# Reviewing an antibody Fv against a TonB C-terminal domain-containing protein

Target, from Streptomycetaceae: MATYQPGVYAFAIVVSDPQRKVRPLEMRSNVTVDRPMTDQEIAQAIVTAAASDFPNEPVLHLRRPSYKLQLRRRH

Starting Fv: VH: QVQLQQSGAELAKPGASVNLSCKASGYFQVRNYIHWVKQRPGQGLEWIGYININNGKISYNQQFKDKATLTADKSSSTAYMQLSRLTYEDSSVYYCARYLFFVSGGGGFLEVWGTGTTVTVSS VL: DVLMTQIPLSLPVSLGDQASISCRSSQNLLNSNGNNLLEWYLQKPGQSPKLLIYKASNRASGVPDRFSGSGSGTDFTLKISRVEAEDLGVYYCFQSLYSPYTFGSGTKLEIK

Predicted structure:
């Protein structure tokens, strides 16, 4: 379990349905990690934020999606 | 890198309207809010409002609700502000700024600012 | 509207001095997540504002450690431990908890 320190990160995330009922979604963007957080916490927060932006993307509204998250510190 | 490209200077007469643009360079953004800020010559900063380019969600400072109209074009990643019924008091530099959210939730900050668009209202 | 009161409005210094700028909010800026939604921006002459501090005390990327922010709730302070020439300009506090979001009136940091 990786812990990420505060900073600005570029992310790439793939959000998938383990049951393959809906299409996966890949997103690339930036975020501020503003306290020490695990990759699981960061992924969940990104998906929650993205669901608000994209209400019509079914994979973002699954109760138990699968994540694949990559983070790169920008600063 | 995120960059904001603002439209060029505007010269307008009282009563007219102008359209300002703010193009975010190059890539997709989650919580894609663009904020607009007014600065009169030699004065401080006033927050006008924001628009989310991804979904069109808007918030206005009530002081500007009858002056400014915010729109966005998702396909070009561009936010627009129309200033209507211009008066001398609308002569200012107008900045756009891009929001970057805290992943922990409950906030963010204005990470990247455009260079500003000068609007001059004169007879 | 949340009133943001900055003191002083003008702060003349010599290079190398310590500088301290106060910002007081008419409302408590601590949100339900435990974050003070208070930022500090610097606008150098002829430039756009740039972020210095977020969440009252966190330095933005690339900001020297001579800048420090402190405070919580309604009272906040920005300190510069040793003023350098590139620090000159107008400092604004900003709250982003309550709409409309509001800036302080600014503090001009300038050479004596």
């Amino acid at each position: 379990m990786a812990t990420y320190q505060p900073g600005v990160y570029a992310f790439a995330i793939v959000v998938s349905d383990p049951q393959r009922k809906v299409r996966p979604l890949e997103m690339r963007s930036n975020v501020t990690v503003d306290r020490p957080m695990t990759d699981q916490e960061i992924a969940q927060a990104i998906v929650t934020a993205a669901a608000s932006d994209f209400p019509n993307e079914p994979v973002l509204h699954l109760r138990r999606p699968s994540y694949k998250l990559q983070l790169r510190r920008r600063h | 890198q995120v960059q904001l490209q603002q439209s060029g200077a505007e010269l307008a007469k009282p009563g007219a309207s102008v359209n300002l643009s703010c193009k975010a360079s190059g890539y997709f953004q989650v919580r894609n809010y663009i904020h607009w800020v007014k600065q009169r010559p030699g004065q401080g900063l006033e927050w006008i409002g924001y628009i989310n380019i991804n979904n069109g969600k808007i918030s206005y400072n009530q002081q500007f609700k009858d002056k400014a109209t915010l729109t966005a074009d998702k396909s070009s990643s561009t936010a627009y502000m129309q200033l209507s019924r211009l008066t001398y008091e609308d002569s200012s530099v107008y900045y756009c700024a891009r929001y970057l959210f805290f992943v922990s939730g409950g906030g963010g900050f204005l990470e990247v600012w455009g260079t500003g668009t000068t609007v001059t209202v004169s007879s | 509207d949340v009133l943001m009161t900055q003191i002083p409005l003008s702060l003349p210094v010599s290079l190398g001095d310590q500088a301290s700028i106060s910002c007081r909010s008419s409302q408590n800026l601590l949100n339900s997540n435990g974050n003070n939604l208070l930022e500090w921006y610097l606008q150098k002459p002829g430039q756009s504002p740039k972020l210095l501090i977020y969440k009252a005390s966190n330095r933005a990327s690339g900001v020297p450690d001579r800048f420090s922010g402190s405070g919580s709730g309604t009272d906040f302070t920005l300190k510069i431990s040793r003023v350098e020439a590139e620090d000159l300009g107008v400092y604004y506090c900003f709250q982003s908890l309550y709409s409309p979001y509001t800036f302080g009136s600014g503090t001009k940091l300038e050479i004596k």

The site centres on a target strand running through Asn30, Val31 and Thr32, the loop residue Asp34, and a helical face bearing Ala49, Ala50 and Asp53. In the starting design, CDR-H3 pairs its backbone with the strand, CDR-H1 and CDR-H2 meet the helix, and the light chain approaches Asp34. All structures and outcomes here are computer predictions, not measurements.

Antibody residues are marked HC (heavy chain) or LC (light chain) and numbered sequentially along each chain; unmarked residues are the target's. Each mutant is built on and compared with the incumbent, the best design so far.

## 1. HC Glu111 to His

Replacing HC Glu111 with His in CDR-H3 makes predicted affinity fall sharply. Both side chains only graze Val8, so the contacts do not explain the drop. The lost negative charge or an effect on loop shape may be responsible.

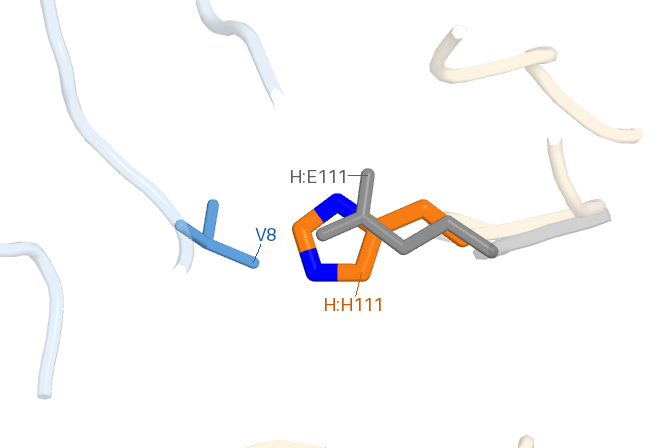
HC Glu111 to His beside Val8, with the old side chain gray, the new one orange and target residues blue. These views use one predicted model apiece and draw its polar contacts as dashes; a bond that most other predictions lack is treated as absent in the text.

## 2. HC Phe101 to Leu

The mutant with HC Phe101 changed to Leu ranks far lower. The Phe ring lies against Val31 and Ala49, bridging strand and helix, while its backbone hydrogen-bonds to that of Thr32. With Leu, the complex cannot be modelled reliably. Hydrophobicity alone seems insufficient for this CDR-H3 position, which may need a broad ring.

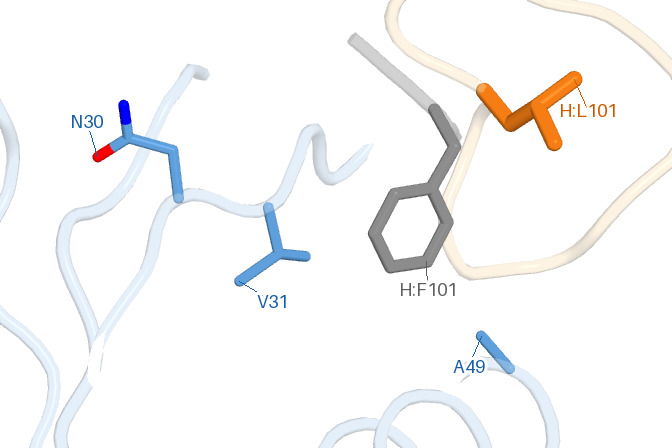
HC Phe101 to Leu, with Asn30, Val31 and Ala49.

## 3. HC Val103 to Leu, HC Ser104 to Asp, LC Tyr54 to Trp

Together, HC Val103 to Leu, HC Ser104 to Asp and LC Tyr54 to Trp are predicted to diminish binding greatly. HC Leu103 keeps hydrophobic contact with Val31, Val33, Met37 and Ile42 and reaches Ala45, but loses the backbone pairing with Thr32. HC Ser104 hydrogen-bonds to Asp34, whereas its replacement sets acid against acid. LC Trp54, in the framework, touches Asp34 as well as Thr32. The lost hydrogen bonds and charge repulsion are plausible causes, though no substitution is isolated.

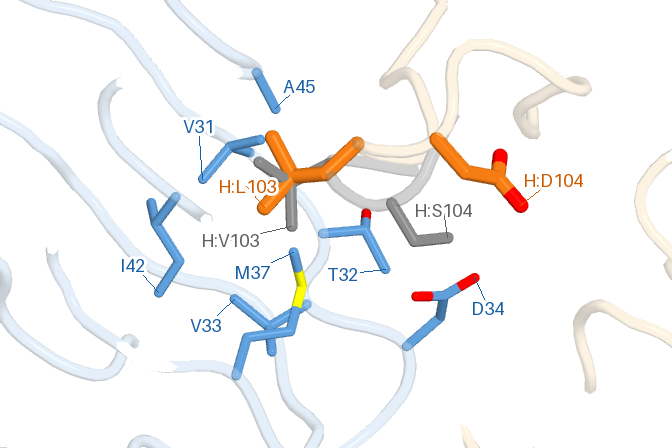
HC Val103 to Leu and HC Ser104 to Asp, with Val31, Thr32, Val33, Asp34, Met37, Ile42 and Ala45.

## 4. HC Phe101 to Tyr

Changing HC Phe101 to Tyr is expected to enhance affinity, and this mutant becomes the incumbent. The ring retains Val31 and Ala49, and the backbone still pairs with Thr32. Nearby, HC Val103 gains a backbone hydrogen bond to Asp34 but leaves Ile42, and HC Ser104 leaves Arg35 and Met37. The hydroxyl has no evident partner, so the gain may come from a subtle reseating of the loop.

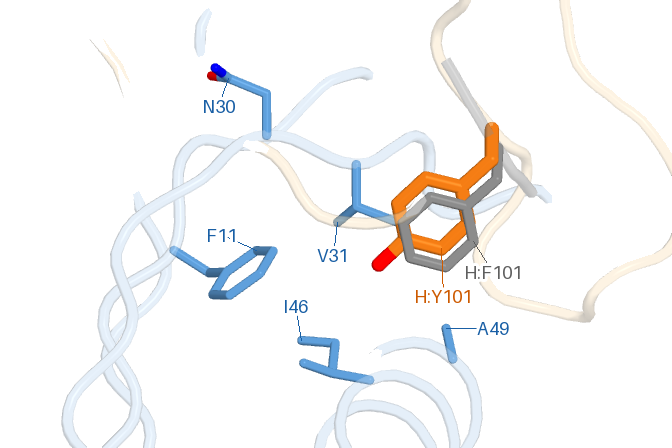
HC Phe101 to Tyr, with Phe11, Asn30, Val31, Ile46 and Ala49.

## 5. HC Asn55 to Met

With Met in place of HC Asn55 in CDR-H2, the design scores below the incumbent. Met still rests against Asp53 but cannot reproduce the amide's hydrogen bond to the Ser52 backbone. The bond from HC Val103 to Asp34 also disappears. This edge of the helix appears to prefer a polar partner.

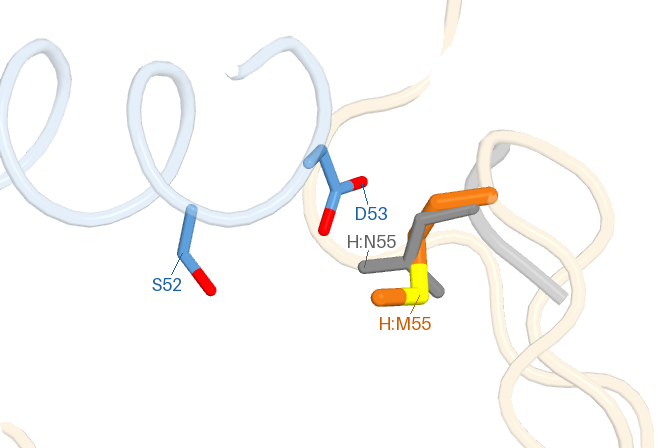
HC Asn55 to Met, with Ser52 and Asp53.

## 6. HC Val30 to Arg, HC Tyr101 to Thr, HC Phe102 to Leu

Combining HC Val30 to Arg, HC Tyr101 to Thr and HC Phe102 to Leu lowers predicted affinity steeply. No dependable binding arrangement emerges. In the incumbent, HC Val30 of CDR-H1 sits against Ala49 and Ala50, HC Tyr101 spans Val31 and Ala49, and HC Phe102 covers Thr32 and Asp34. The mutant brings a long, charged side chain to a nonpolar patch and removes both rings; any of these could be costly.

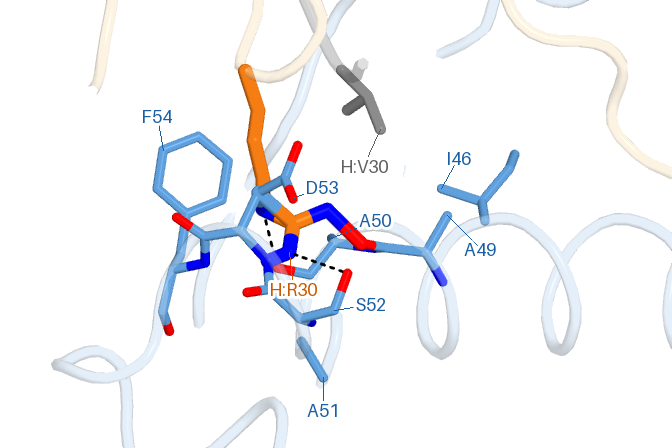
HC Val30 to Arg, with Ile46 and the stretch from Ala49 to Phe54.

## 7. HC Val30 to Asp

On its own, HC Val30 to Asp ranks far below the incumbent. Again the model cannot place the antibody with confidence. Val offers a compact, nonpolar surface to Ala49 and Ala50 while its backbone hydrogen-bonds to Ser29. A carboxylate here would probably lose water without gaining a charge partner, and the same argument could apply to Arg.

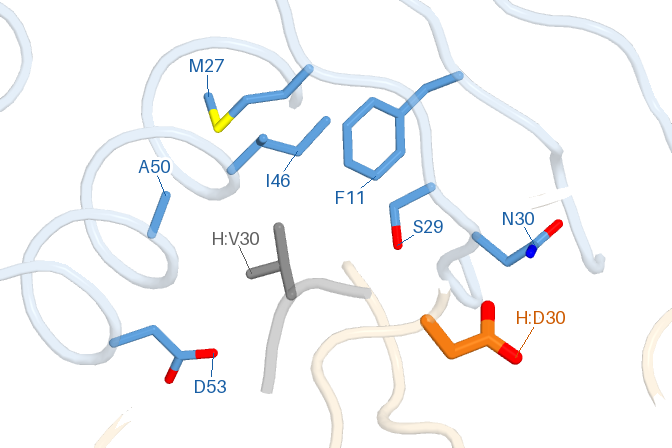
HC Val30 to Asp, overlaid on the earlier design's pose, with Phe11, Met27, Ser29, Asn30, Ile46, Ala50 and Asp53.

## 8. HC Glu111 to Asp

Shortening HC Glu111 to Asp is expected to reduce affinity. In the current incumbent, Glu forms a salt bridge with Arg74, while Asp makes no lasting target contact. Charge is preserved, so reach is the likely problem. The bridge may also bear on the His result, although it is not seen in the starting model.

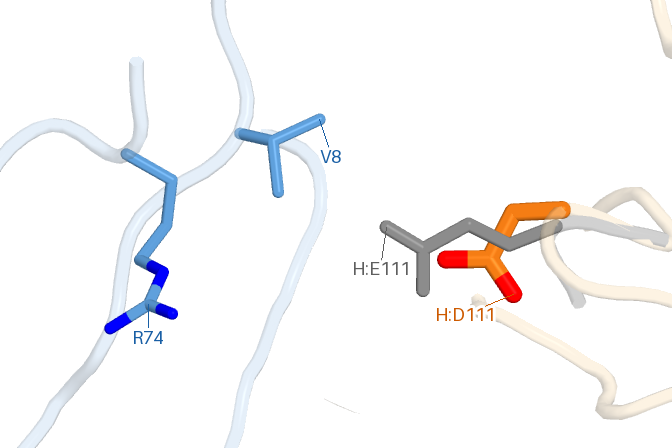
HC Glu111 to Asp, with Val8 and Arg74.

## 9. LC Asn35 to Asp

Predicted affinity rises when LC Asn35 in CDR-L1 becomes Asp, and the substitution is carried forward. Asn merely brushes Asp34, and the new residue puts a like charge beside it, so local chemistry does not explain the gain. CDR-H1 also shifts: HC Tyr27 picks up Arg28 and a backbone hydrogen bond to Asn30, while HC Phe28 moves from Met27 and Phe54 to Asn30. The benefit may be indirect.

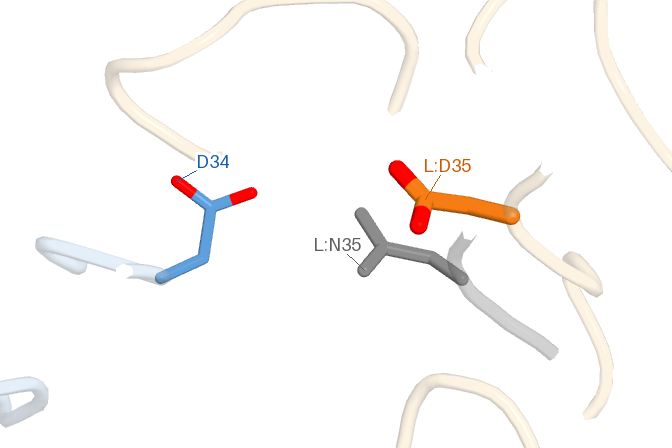
LC Asn35 to Asp, with Asp34.

## 10. HC Phe109 to Leu

Substituting Leu for HC Phe109 in CDR-H3 yields a mutant that scores far below the incumbent. The ring lies over Thr32, which Leu scarcely reaches, and CDR-H1 gives up its recent contacts with Asn30. A flat aromatic face probably covers this part of the strand better than a branched chain.

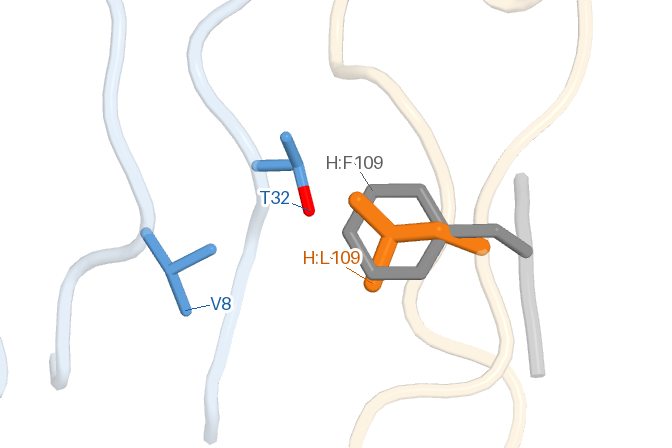
HC Phe109 to Leu, with Val8 and Thr32.

## 11. HC Tyr101 to Trp, HC Phe102 to Ile, HC Glu111 to Asp

The mutant carrying HC Tyr101 to Trp, HC Phe102 to Ile and HC Glu111 to Asp ranks lower. Trp keeps the Tyr contacts and adds Ile46 and a hydrogen bond to the Asn30 backbone. Ile still meets Thr32 and Asp34, but Asp forfeits the Arg74 salt bridge. Since that last substitution is unfavorable alone, it may account for the decline, leaving the other two unresolved.

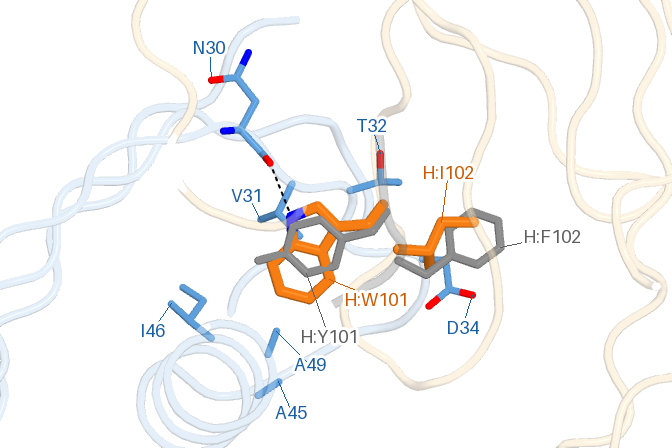
HC Tyr101 to Trp and HC Phe102 to Ile, with Asn30, Val31, Thr32, Asp34, Ala45, Ile46 and Ala49.

## 12. HC Tyr101 to Trp, HC Phe109 to Tyr, LC Ser96 to Thr

As a set, HC Tyr101 to Trp, HC Phe109 to Tyr and LC Ser96 to Thr are predicted to boost binding, and all three enter the incumbent. The larger indole extends beyond Val31 and Ala49 to Phe11 and Ile46, and hydrogen-bonds to the Asn30 backbone. HC Tyr109 keeps a ring over Thr32 and adds a hydrogen bond to it. LC position 96, in CDR-L3, makes no persistent target contact either way. The heavy-chain changes look the likelier contributors, but their shares cannot be separated.

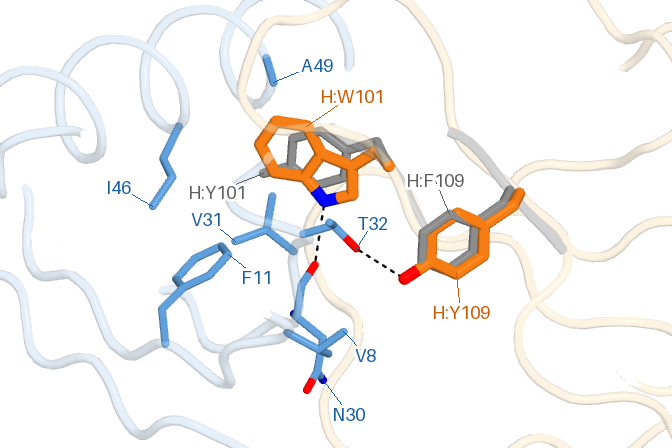
HC Tyr101 to Trp and HC Phe109 to Tyr, with Val8, Phe11, Asn30, Val31, Thr32, Ile46 and Ala49.

## 13. HC Asn52 to Gly

Trimming HC Asn52 to Gly in CDR-H2 leaves predicted affinity about level, so the incumbent stays. Although Asn hydrogen-bonds to Asp53 in the starting design, that contact is now marginal. Gly loses it, and HC Tyr33 gains a hydrogen bond to Asp53, which may compensate.

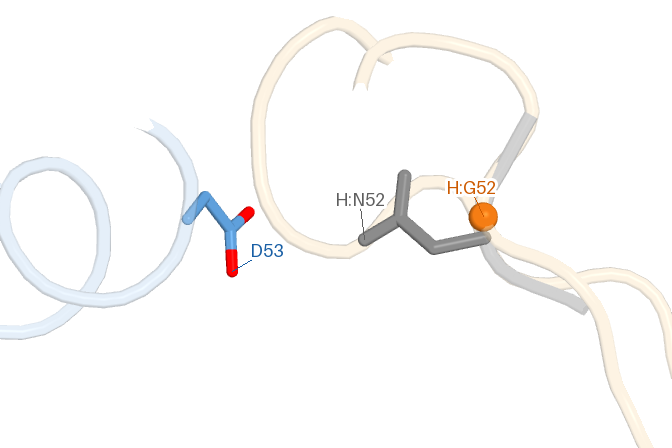
HC Asn52 to Gly, with Asp53.

## 14. HC Trp101 to His

Exchanging HC Trp101 for His is expected to reduce affinity substantially. His retains only a faint contact with Thr32, losing the hydrogen bonds to the strand and the packing with Phe11, Val31, Ile46 and Ala49. Aromaticity alone is apparently not enough: imidazole is probably too small and polar for this pocket.

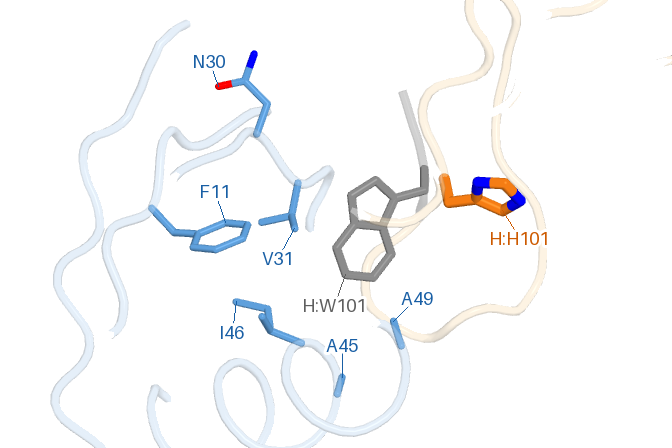
HC Trp101 to His, with Phe11, Asn30, Val31, Ala45, Ile46 and Ala49.

## 15. LC Tyr54 to Phe

With LC Tyr54 changed to Phe, the mutant scores about the same as the incumbent and is not kept. Tyr only skims Thr32 in this design, and Phe makes no consistent target contact. The hydroxyl seems to contribute little.

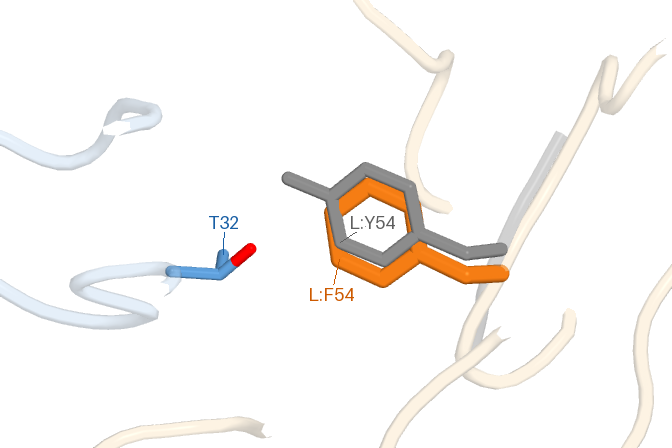
LC Tyr54 to Phe, with Thr32.

## The final design and what the target favors

Mutant 12 is the best overall and ranks far above the start, with a confidently modelled interface. It differs from the start by HC Phe101 to Trp, HC Phe109 to Tyr, LC Asn35 to Asp and LC Ser96 to Thr.

Final Fv: VH: QVQLQQSGAELAKPGASVNLSCKASGYFQVRNYIHWVKQRPGQGLEWIGYININNGKISYNQQFKDKATLTADKSSSTAYMQLSRLTYEDSSVYYCARYLWFVSGGGGYLEVWGTGTTVTVSS VL: DVLMTQIPLSLPVSLGDQASISCRSSQNLLNSNGDNLLEWYLQKPGQSPKLLIYKASNRASGVPDRFSGSGSGTDFTLKISRVEAEDLGVYYCFQTLYSPYTFGSGTKLEIK

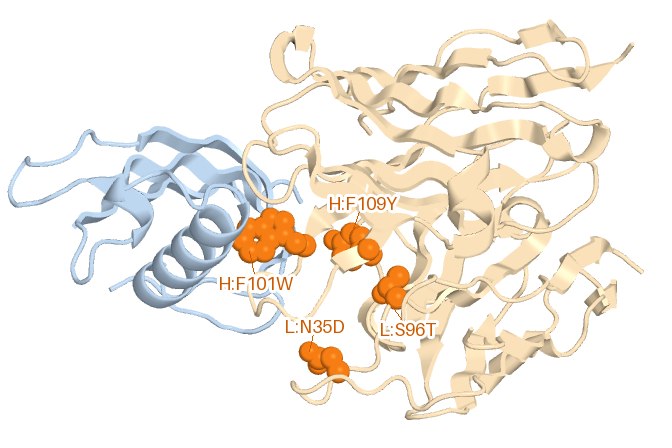
The whole final complex, with the target pale blue, the antibody pale orange and side chains that differ from the start as orange spheres.

The predictions favor a CDR-H3 that pairs with the Thr32 backbone through HC positions 101 and 103. HC position 101 wants a large aromatic between Phe11, Val31, Ile46 and Ala49: Tyr ranks above Phe, and Trp appears in the best design. HC position 109 wants a ring over Thr32, and nonpolar HC Val30 suits Ala49 and Ala50. Around this core, the models favor HC Glu111 for its reach to Arg74 and polar HC Asn55 at the helix edge. LC Asp35 is favored for unclear reasons, while HC position 52 and LC position 54 tolerate Gly and Phe, respectively.

The changes to avoid are Leu or His at HC position 101, Leu at HC position 109, charge at HC position 30, Met at HC position 55, and His or Asp at HC position 111. HC Val103 and HC Ser104, tested only within a combined mutant, are best kept for their predicted hydrogen bonds to Thr32 and Asp34.